The target was virulence-associated protein A from Alphaproteobacteria. Its site combined helical surfaces, bearing both hydrophobic and acidic side chains, with adjoining loops and an arginine-bearing N-terminal segment.

Target sequence: MTTRNPERCPSHPGEILAEALENLDISKTEIARILQISRQHLHGVLKGTRPVTAATAARIGKLLGNGPALWLQLQANYDTWHALRDIDVSSIPTLTVGSVDAQIEHSH

Starting minibinder, 70 residues: QPLYRIDFDSSRSRETSKGEIRMFPLTVNGKRYLFPVILRPGESEAELRRRFLRYLRRVADSLLNFPELQ

Folding the sequences together gives this model.
Amino acid sequence: MTTRNPERCPSHPGEILAEALENLDISKTEIARILQISRQHLHGVLKGTRPVTAATAARIGKLLGNGPALWLQLQANYDTWHALRDIDVSSIPTLTVGSVDAQIEHSH
Amino acid sequence: QPLYRIDFDSSRSRETSKGEIRMFPLTVNGKRYLFPVILRPGESEAELRRRFLRYLRRVADSLLNFPELQ
């Protein structure tokens, strides 16, 4: 069964979309026209230099019949993987019962 | 135990000038997604499934939750 390797970067949603379009044999020019977005914008998404926004996710999800939630989740997973590697959160406590700093609210 | 499932037996189809369009469900983290693919003229069902299984496995991997967040 599949266990996700935490070291493997998830695919950018643009890569997933690019292969979806290949699987449907539809040109990028025609897709941009149908989706009512510029070819430059579509190119950026497909290359992974632009994020899939909620608006773009709605358009793609309608076209492909799989809804916006899929594309937003792919984007969120991609962004989260990078954030956990790029942002140092070690100095931020987790507020739980029994933590040394669980009484932060009461310490003033 | 698997966190995703691919169900090739639940596909739907529609014939077009470029071939037959199929919709296959993928379930990841208890959520069901549909993915379209064209069955090309002359392509067998086995060839389509082999090609699209590789794609759906990559999609599933990108949708799975990270172990350190679970």
């Amino acid at each position: 069964m599949t266990t996700r390797n935490p070291e493997r970067c998830p695919s950018h949603p643009g890569e997933i979309l690019a292969e979806a379009l290949e699987n449907l044999d539809i040109s990028k020019t025609e897709i941009a026209r149908i989706l009512q977005i510029s070819r430059q914008h579509l190119h950026g998404v497909l290359k992974g230099t632009r994020p899939v926004t909620a608006a773009t996710a709605a358009r793609i999800g309608k076209l492909l019949g799989n809804g916006p939630a899929l594309w937003l989740q792919l984007q969120a997973n991609y962004d989260t993987w990078h954030a956990l590697r790029d942002i140092d959160v070690s100095s931020i406590p987790t507020l739980t019962v029994g933590s040394v700093d669980a009484q932060i609210e009461h310490s003033h | 135990q698997p966190l995703y499932r691919i169900d090739f037996d639940s596909s739907r189809s529609r014939e077009t000038s470029k071939g037959e369009i199929r919709m296959f469900p993928l379930t990841v983290n208890g959520k069901r997604y549909l993915f379209p693919v064209i069955l090309r003229p002359g392509e067998s069902e086995a060839e389509l499934r082999r090609r699209f299984l590789r794609y759906l496995r990559r999609v599933a991997d990108s949708l799975l939750n990270f172990p350190e967040l679970q």

In the starting model, binder strand 4 ran past target Asn23, Leu24 and Asn66, while binder helix 1 lay against target Ile16, Glu19 and Leu74. All structures and binding outcomes here were computed, not measured. Each variant was made from the best design so far, the incumbent, and its mutations were carried forward only if predicted binding improved.

## Variant 1

Glu68→Asp left predicted binding essentially unchanged. In the binder's C-terminal loop, the glutamate had no lasting target contact, and the shorter aspartate only grazed target Arg4.

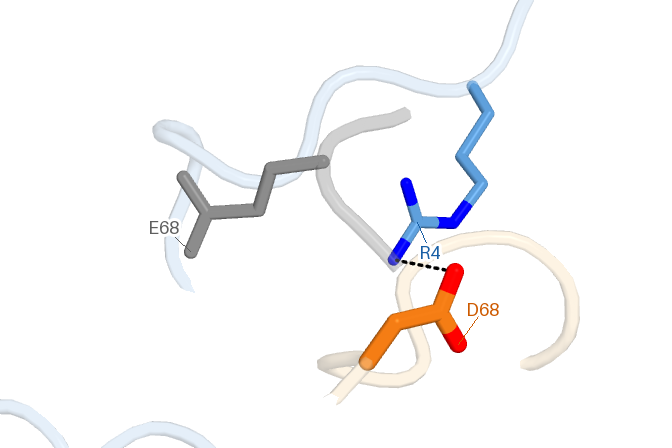
Glu68→Asp near target Arg4, with the old side chain gray, the new one orange and target residues blue. The close-ups each come from a single predicted structure, whose polar contacts are dashed; the description keeps to bonds found in a majority of the models.

## Variant 2

Tyr55→Lys with Glu68→Leu had a negative predicted effect. On helix 1, Tyr55 had covered target Ile16, Glu19 and Ala20 and hydrogen-bonded to the Ile16 backbone. Lysine kept only Glu19 and added a salt bridge to target Glu22, while strand 4 lost contacts with target Asn23 and Leu24. Leu68 found no partner. The charge pair probably could not replace the ring's packing, though neither mutation was tested alone.

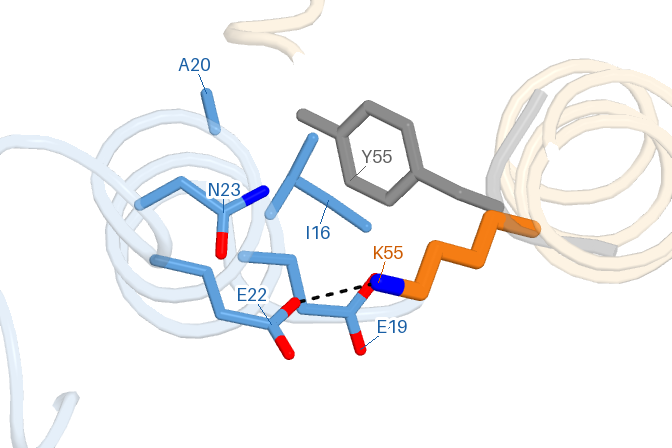
Tyr55→Lys with target Ile16, Glu19, Ala20 and Glu22.

## Variant 3

With Leu69→Pro, computed binding stayed level. This loop position gave up its contact with target Leu84, while binder Glu68 settled against target Arg4, suggesting that the leucine's contribution was small or replaceable.

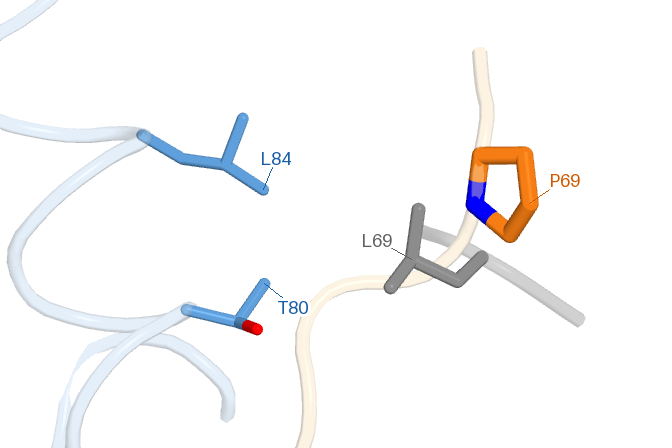
Leu69→Pro beside target Thr80 and Leu84.

## Variant 4

Ile38→Arg and Tyr55→Phe together were predicted to stabilize the complex. On strand 4, Arg38 preserved the backbone pairing with target Asn23 and the packing against Leu24, and added a hydrogen bond to the Leu24 backbone. Phe55 lost tyrosine's hydrogen bond but still covered target Ile16, Glu19 and Ala20. Either mutation could have supplied the gain, and both entered the new incumbent.

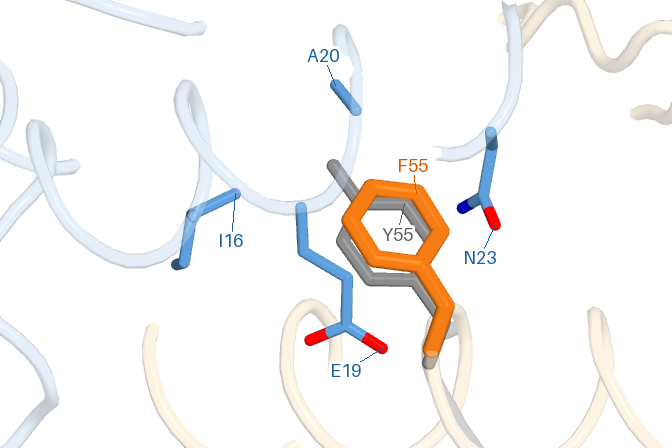
Tyr55→Phe with target Ile16, Glu19 and Ala20.

## Variant 5

Computed binding went down with Pro36→Phe and Phe52→Tyr. On strand 4, Pro36 had touched target Leu24 and Leu64, but phenylalanine reached only the latter. On helix 1, Tyr52 lost the contact with target Asn23, and binder Arg40 also lost its salt bridge to target Asp25. One or both larger side chains may have fitted poorly.

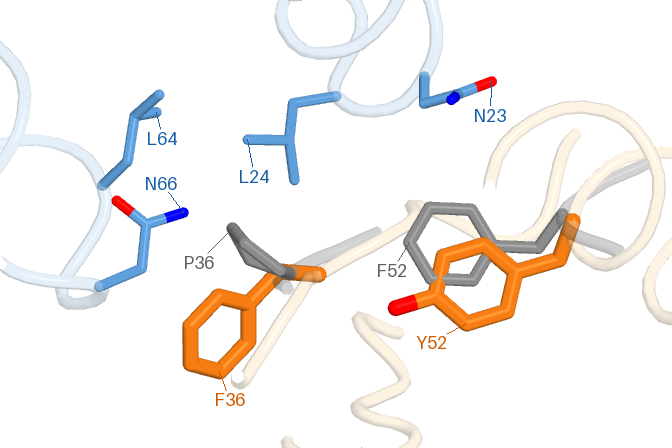
Pro36→Phe and Phe52→Tyr near target Asn23, Leu24 and Leu64.

## Variant 6

The variant carrying Arg51→Tyr and Phe55→His was expected to be a much weaker binder. On helix 1, Tyr51 traded arginine's hydrogen bond to target Asn23 for packing there and a bond to the Glu19 backbone. His55 kept the ring contacts and hydrogen-bonded to target Glu19. However, binder Arg38 lost its backbone pairing with Asn23, and Val37 lost its contact there. A disturbed strand and a more polar ring plausibly outweighed the new bonds.

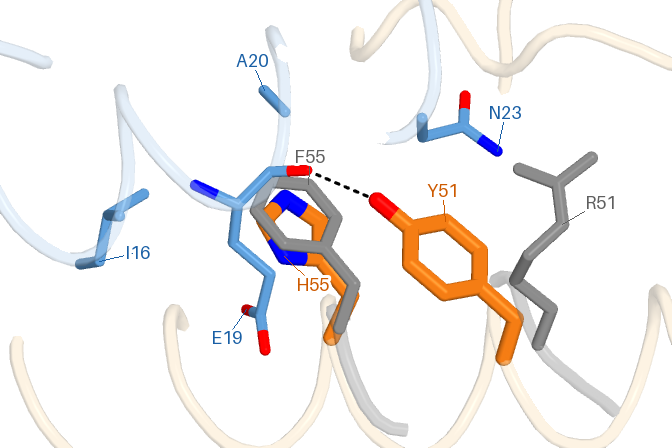
Arg51→Tyr and Phe55→His with target Ile16, Glu19 and Asn23.

## Variant 7

Leu64→Ile plus Phe66→Tyr had a neutral predicted effect. Near the end of helix 1, binder position 64 switched from target Arg4 to Thr2. In the following loop, Tyr66 retained phenylalanine's backbone bond to target Arg4 and contact with Asn77, so the hydroxyl apparently added little.

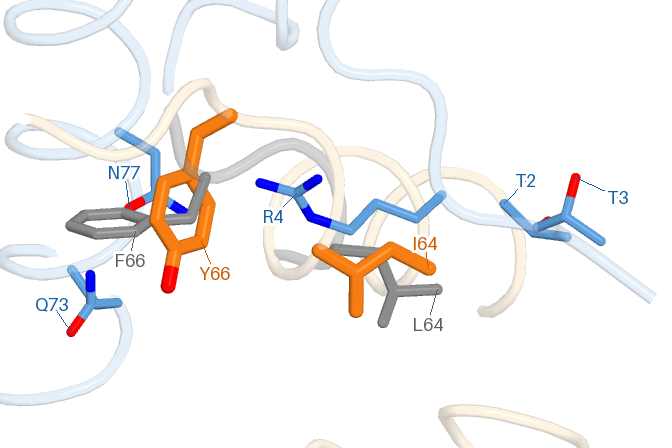
Leu64→Ile and Phe66→Tyr near target Thr2, Arg4 and Asn77.

## Variant 8

Arg57→Ser with Leu63→Gln, both on helix 1, was predicted to destabilize the complex severely. Arg57 had made no persistent contact, whereas Leu63 had nestled against target Leu70, Gln73 and Leu74. Placing a polar amide in that largely hydrophobic patch was a likely cause, but the variant could not be positioned reliably, and Ser57 may have contributed.

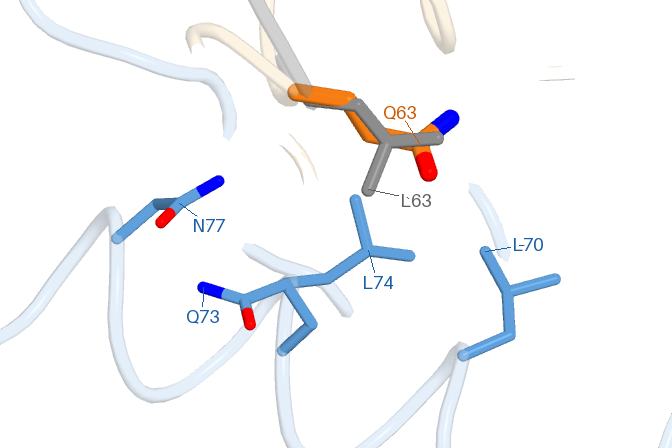
Leu63→Gln with target Leu70, Gln73, Leu74 and Asn77.

## Variant 9

Predicted binding held steady after Leu34→His and Glu68→Arg. Position 34 on strand 4 still bonded to target Asn66 through its backbone, an interaction that needs no particular side chain. Arg68 lay against target Arg4, where repulsion between like charges may have offset the added packing.

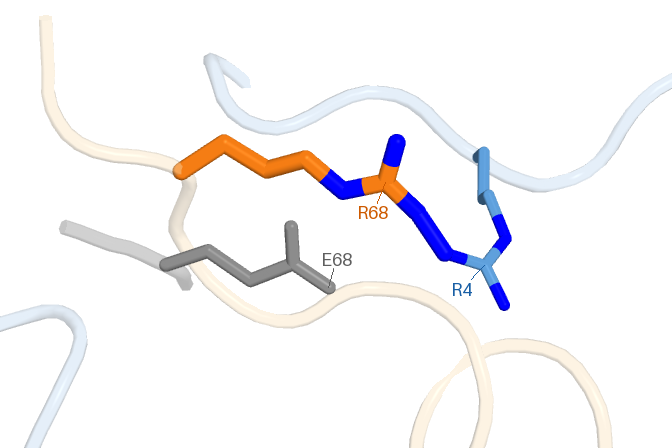
Glu68→Arg beside target Arg4.

## Variant 10

Leu69→Pro, retried on the newer incumbent, made no appreciable difference to computed binding. Leucine had only brushed target Leu84 in this background, so little was lost when proline made no contact.

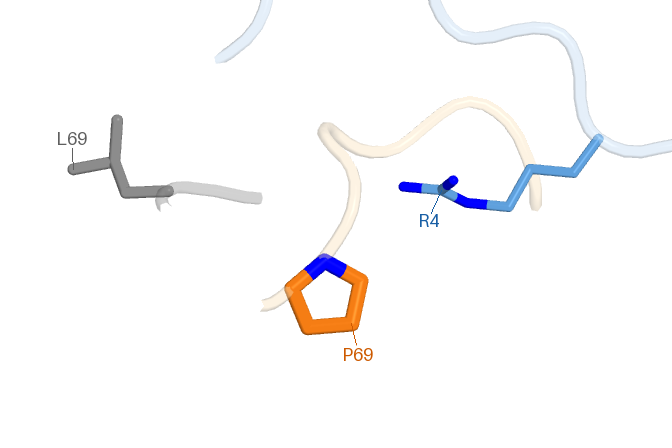
Leu69→Pro with target Arg4.

## Variant 11

For Arg58→Ser, the predicted effect was negligible. The helix 1 arginine had formed salt bridges with target Glu15 and Glu19 and a hydrogen bond to Ser11, while serine scarcely reached Glu19. The contacts did not explain this tolerance, although salt bridges often gain little over hydration.

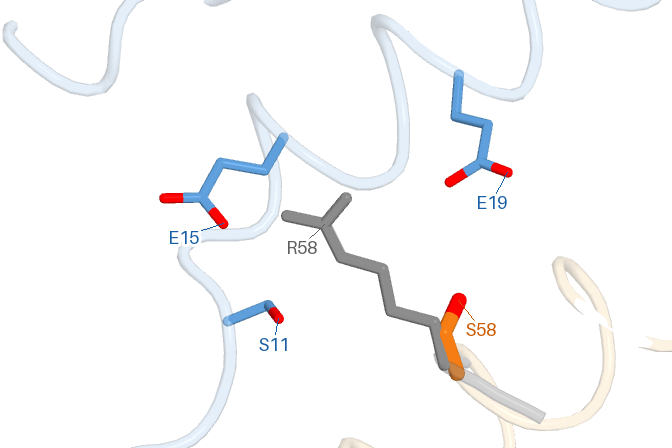
Arg58→Ser with target Ser11, Glu15 and Glu19.

## Variant 12

Asp61→Glu and Phe66→Gly left predicted binding about where it was. On helix 1, either acid formed a salt bridge with target Arg8. Gly66 lost the ring's contact with target Asn77 but kept the backbone bond to Arg4, and binder Tyr4 gained a possibly compensating hydrogen bond to target Thr2.

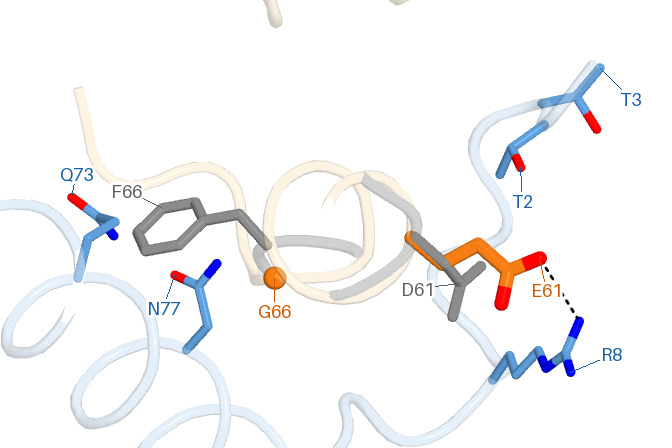
Asp61→Glu and Phe66→Gly near target Thr2, Arg8 and Asn77.

## Variant 13

Computed binding went up with Asn65→Ala. At the end of helix 1, asparagine had hydrogen-bonded to the backbone of target Asn5 and Arg8. Alanine instead rested against target Arg4 and Pro10, and binder Phe66 reached target Leu84. The small nonpolar side chain probably let the target's N-terminal segment fit more snugly. This variant became the incumbent.

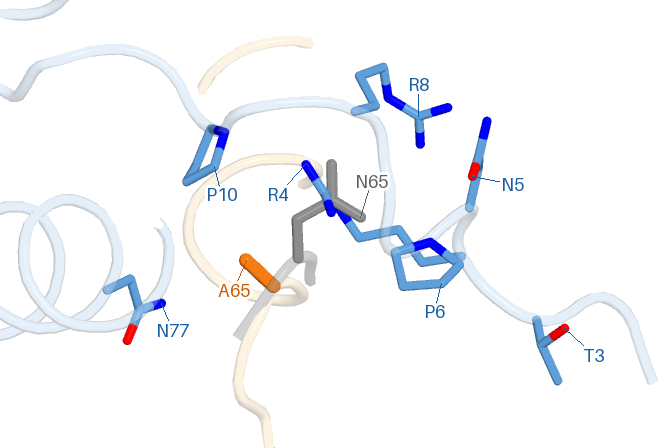
Asn65→Ala among target Arg4, Asn5, Arg8 and Pro10.

## Variant 14

Combining Leu34→Pro and Leu69→Pro gave a design expected to bind about equally well. Pro34 maintained the backbone bond to target Asn66 and also leaned against that residue. This may have balanced the contacts lost between binder position 69 and target Thr80, and between binder Ala65 and target Arg4.

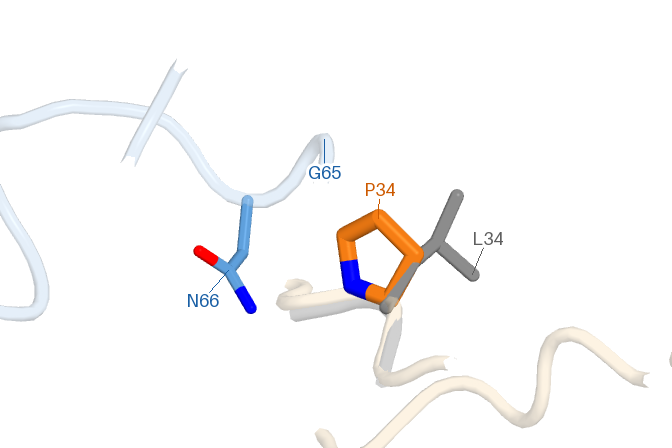
Leu34→Pro beside target Gly65 and Asn66.

## Variant 15

Asp61→Glu alone reduced predicted binding. In this incumbent, Asp61 formed salt bridges with both target Arg4 and Arg8, and also held Arg4 through packing and a backbone hydrogen bond. The longer glutamate kept only Arg8, and binder Ala65 lost Arg4 too. In variant 12, aspartate had no Arg4 contacts to lose, which may explain why the same mutation was tolerated there.

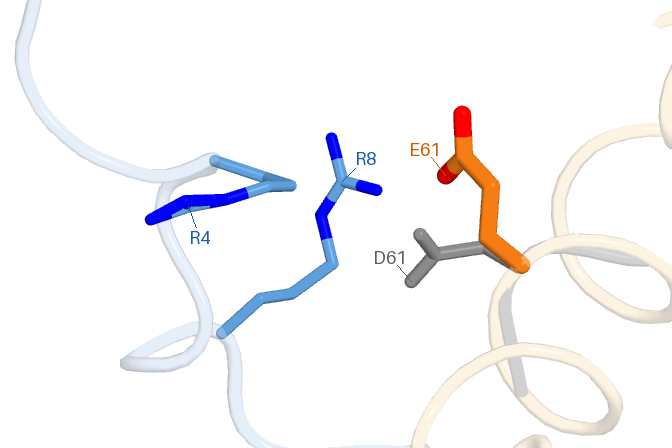
Asp61→Glu with target Arg4 and Arg8.

## Variant 16

The predicted effect of Asp61→Trp with Ser62→Tyr was negative. Trp61 lay against target Arg8 but could form neither salt bridge, and binder Ala65 again lost target Arg4. Next along the helix, Tyr62 added packing against target Ser11 and Ile16 while still hydrogen-bonding to Ser11 and Asn77. The extra aromatic surface seemingly did not make up for the lost charge pairs, though the mutations were not separated.

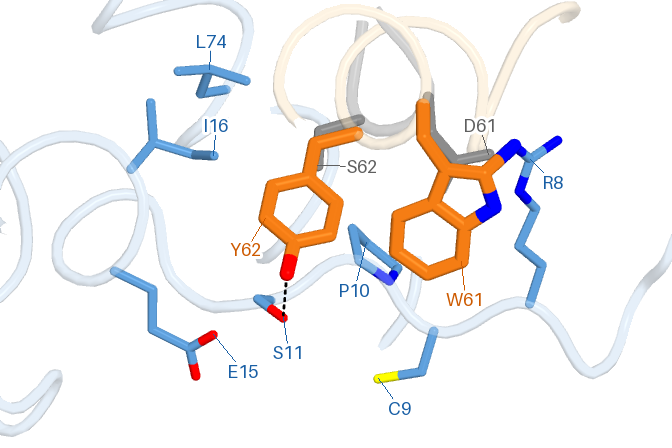
Asp61→Trp and Ser62→Tyr near target Arg8, Ser11 and Ile16.

## Variant 17

Lys18→Arg with Phe55→Tyr left computed binding much the same. From a binder loop, Arg18 bonded to the backbone of target Asp25, which lysine had only skimmed, and paired with target Glu30. Tyr55 regained its bond to the target Ile16 backbone, while binder Arg40 lost one to target Glu22. The added polar contacts brought no evident net benefit.

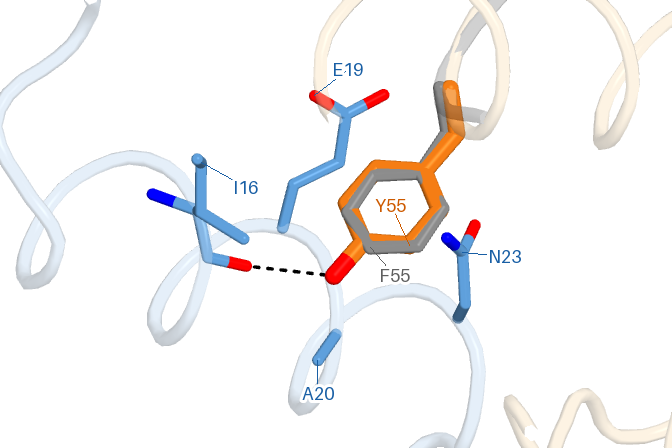
Phe55→Tyr with target Ile16, Glu19 and Ala20.

## Variant 18

Leu63→Met was predicted neither to stabilize nor to destabilize the complex. Methionine covered the same target Leu70, Gln73 and Leu74 and kept the backbone bond to Asn77. Set beside the glutamine in variant 8, this suggested that hydrophobic character mattered more than exact shape.

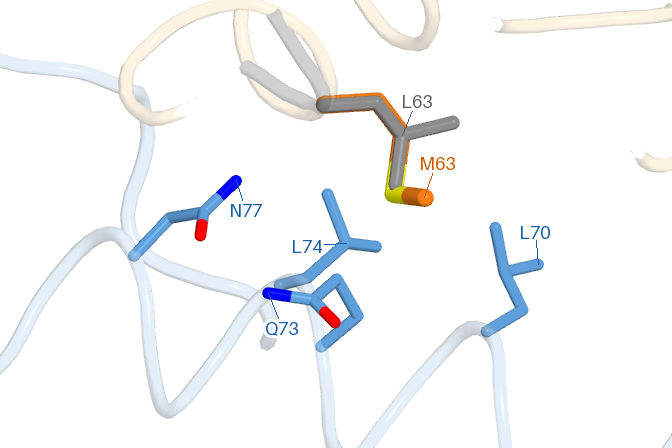
Leu63→Met with target Leu70, Gln73, Leu74 and Asn77.

## Variant 19

After Arg12→Glu and Pro67→His, predicted binding was effectively unchanged. Neither binder position, on strand 2 and in the C-terminal loop respectively, engaged the target consistently before or after, which probably explained the tolerance.

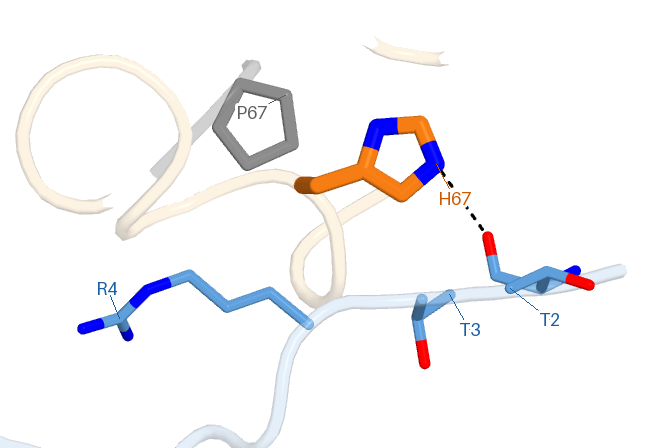
Pro67→His with target Thr2, Thr3 and Arg4.

## The resulting design

Variant 13 was the best design overall. It carried Ile38→Arg, Tyr55→Phe and Asn65→Ala, had a confidently modelled interface, and was expected to be a stronger binder than the start.

Final sequence: QPLYRIDFDSSRSRETSKGEIRMFPLTVNGKRYLFPVRLRPGESEAELRRRFLRFLRRVADSLLAFPELQ

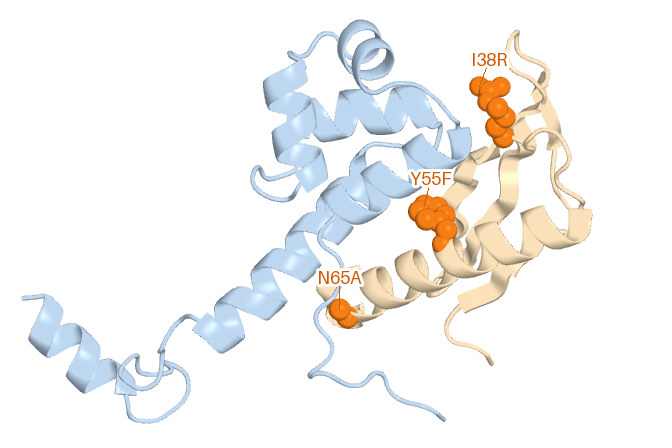
The final complex, with the target pale blue, the binder pale orange and side chains that differ from the start as orange spheres.

The predictions favored an interface carried by helix 1 and strand 4. On the helix, this meant Phe or Tyr at binder position 55 over target Ile16 and Ala20, and Leu or Met at 63 against target Leu70 and Leu74. Toward the target's N-terminus, it meant a small nonpolar Ala65 with a short acidic Asp61 reaching target Arg4 and Arg8. On the strand, the favored designs kept Pro36 against target Leu24 and Leu64, and the backbone of Arg38 paired with target Asn23.

The predictions disfavored lengthening Asp61 once Ala65 was present. From paired mutations only, they also argued against Lys or His at binder position 55, Gln at 63, and the aromatic replacements tried at 36, 51, 52, 61 and 62. Binder positions 34, 58 and 66 through 69 were tolerant, and extra hydrogen bonds or salt bridges did not reliably improve predicted binding.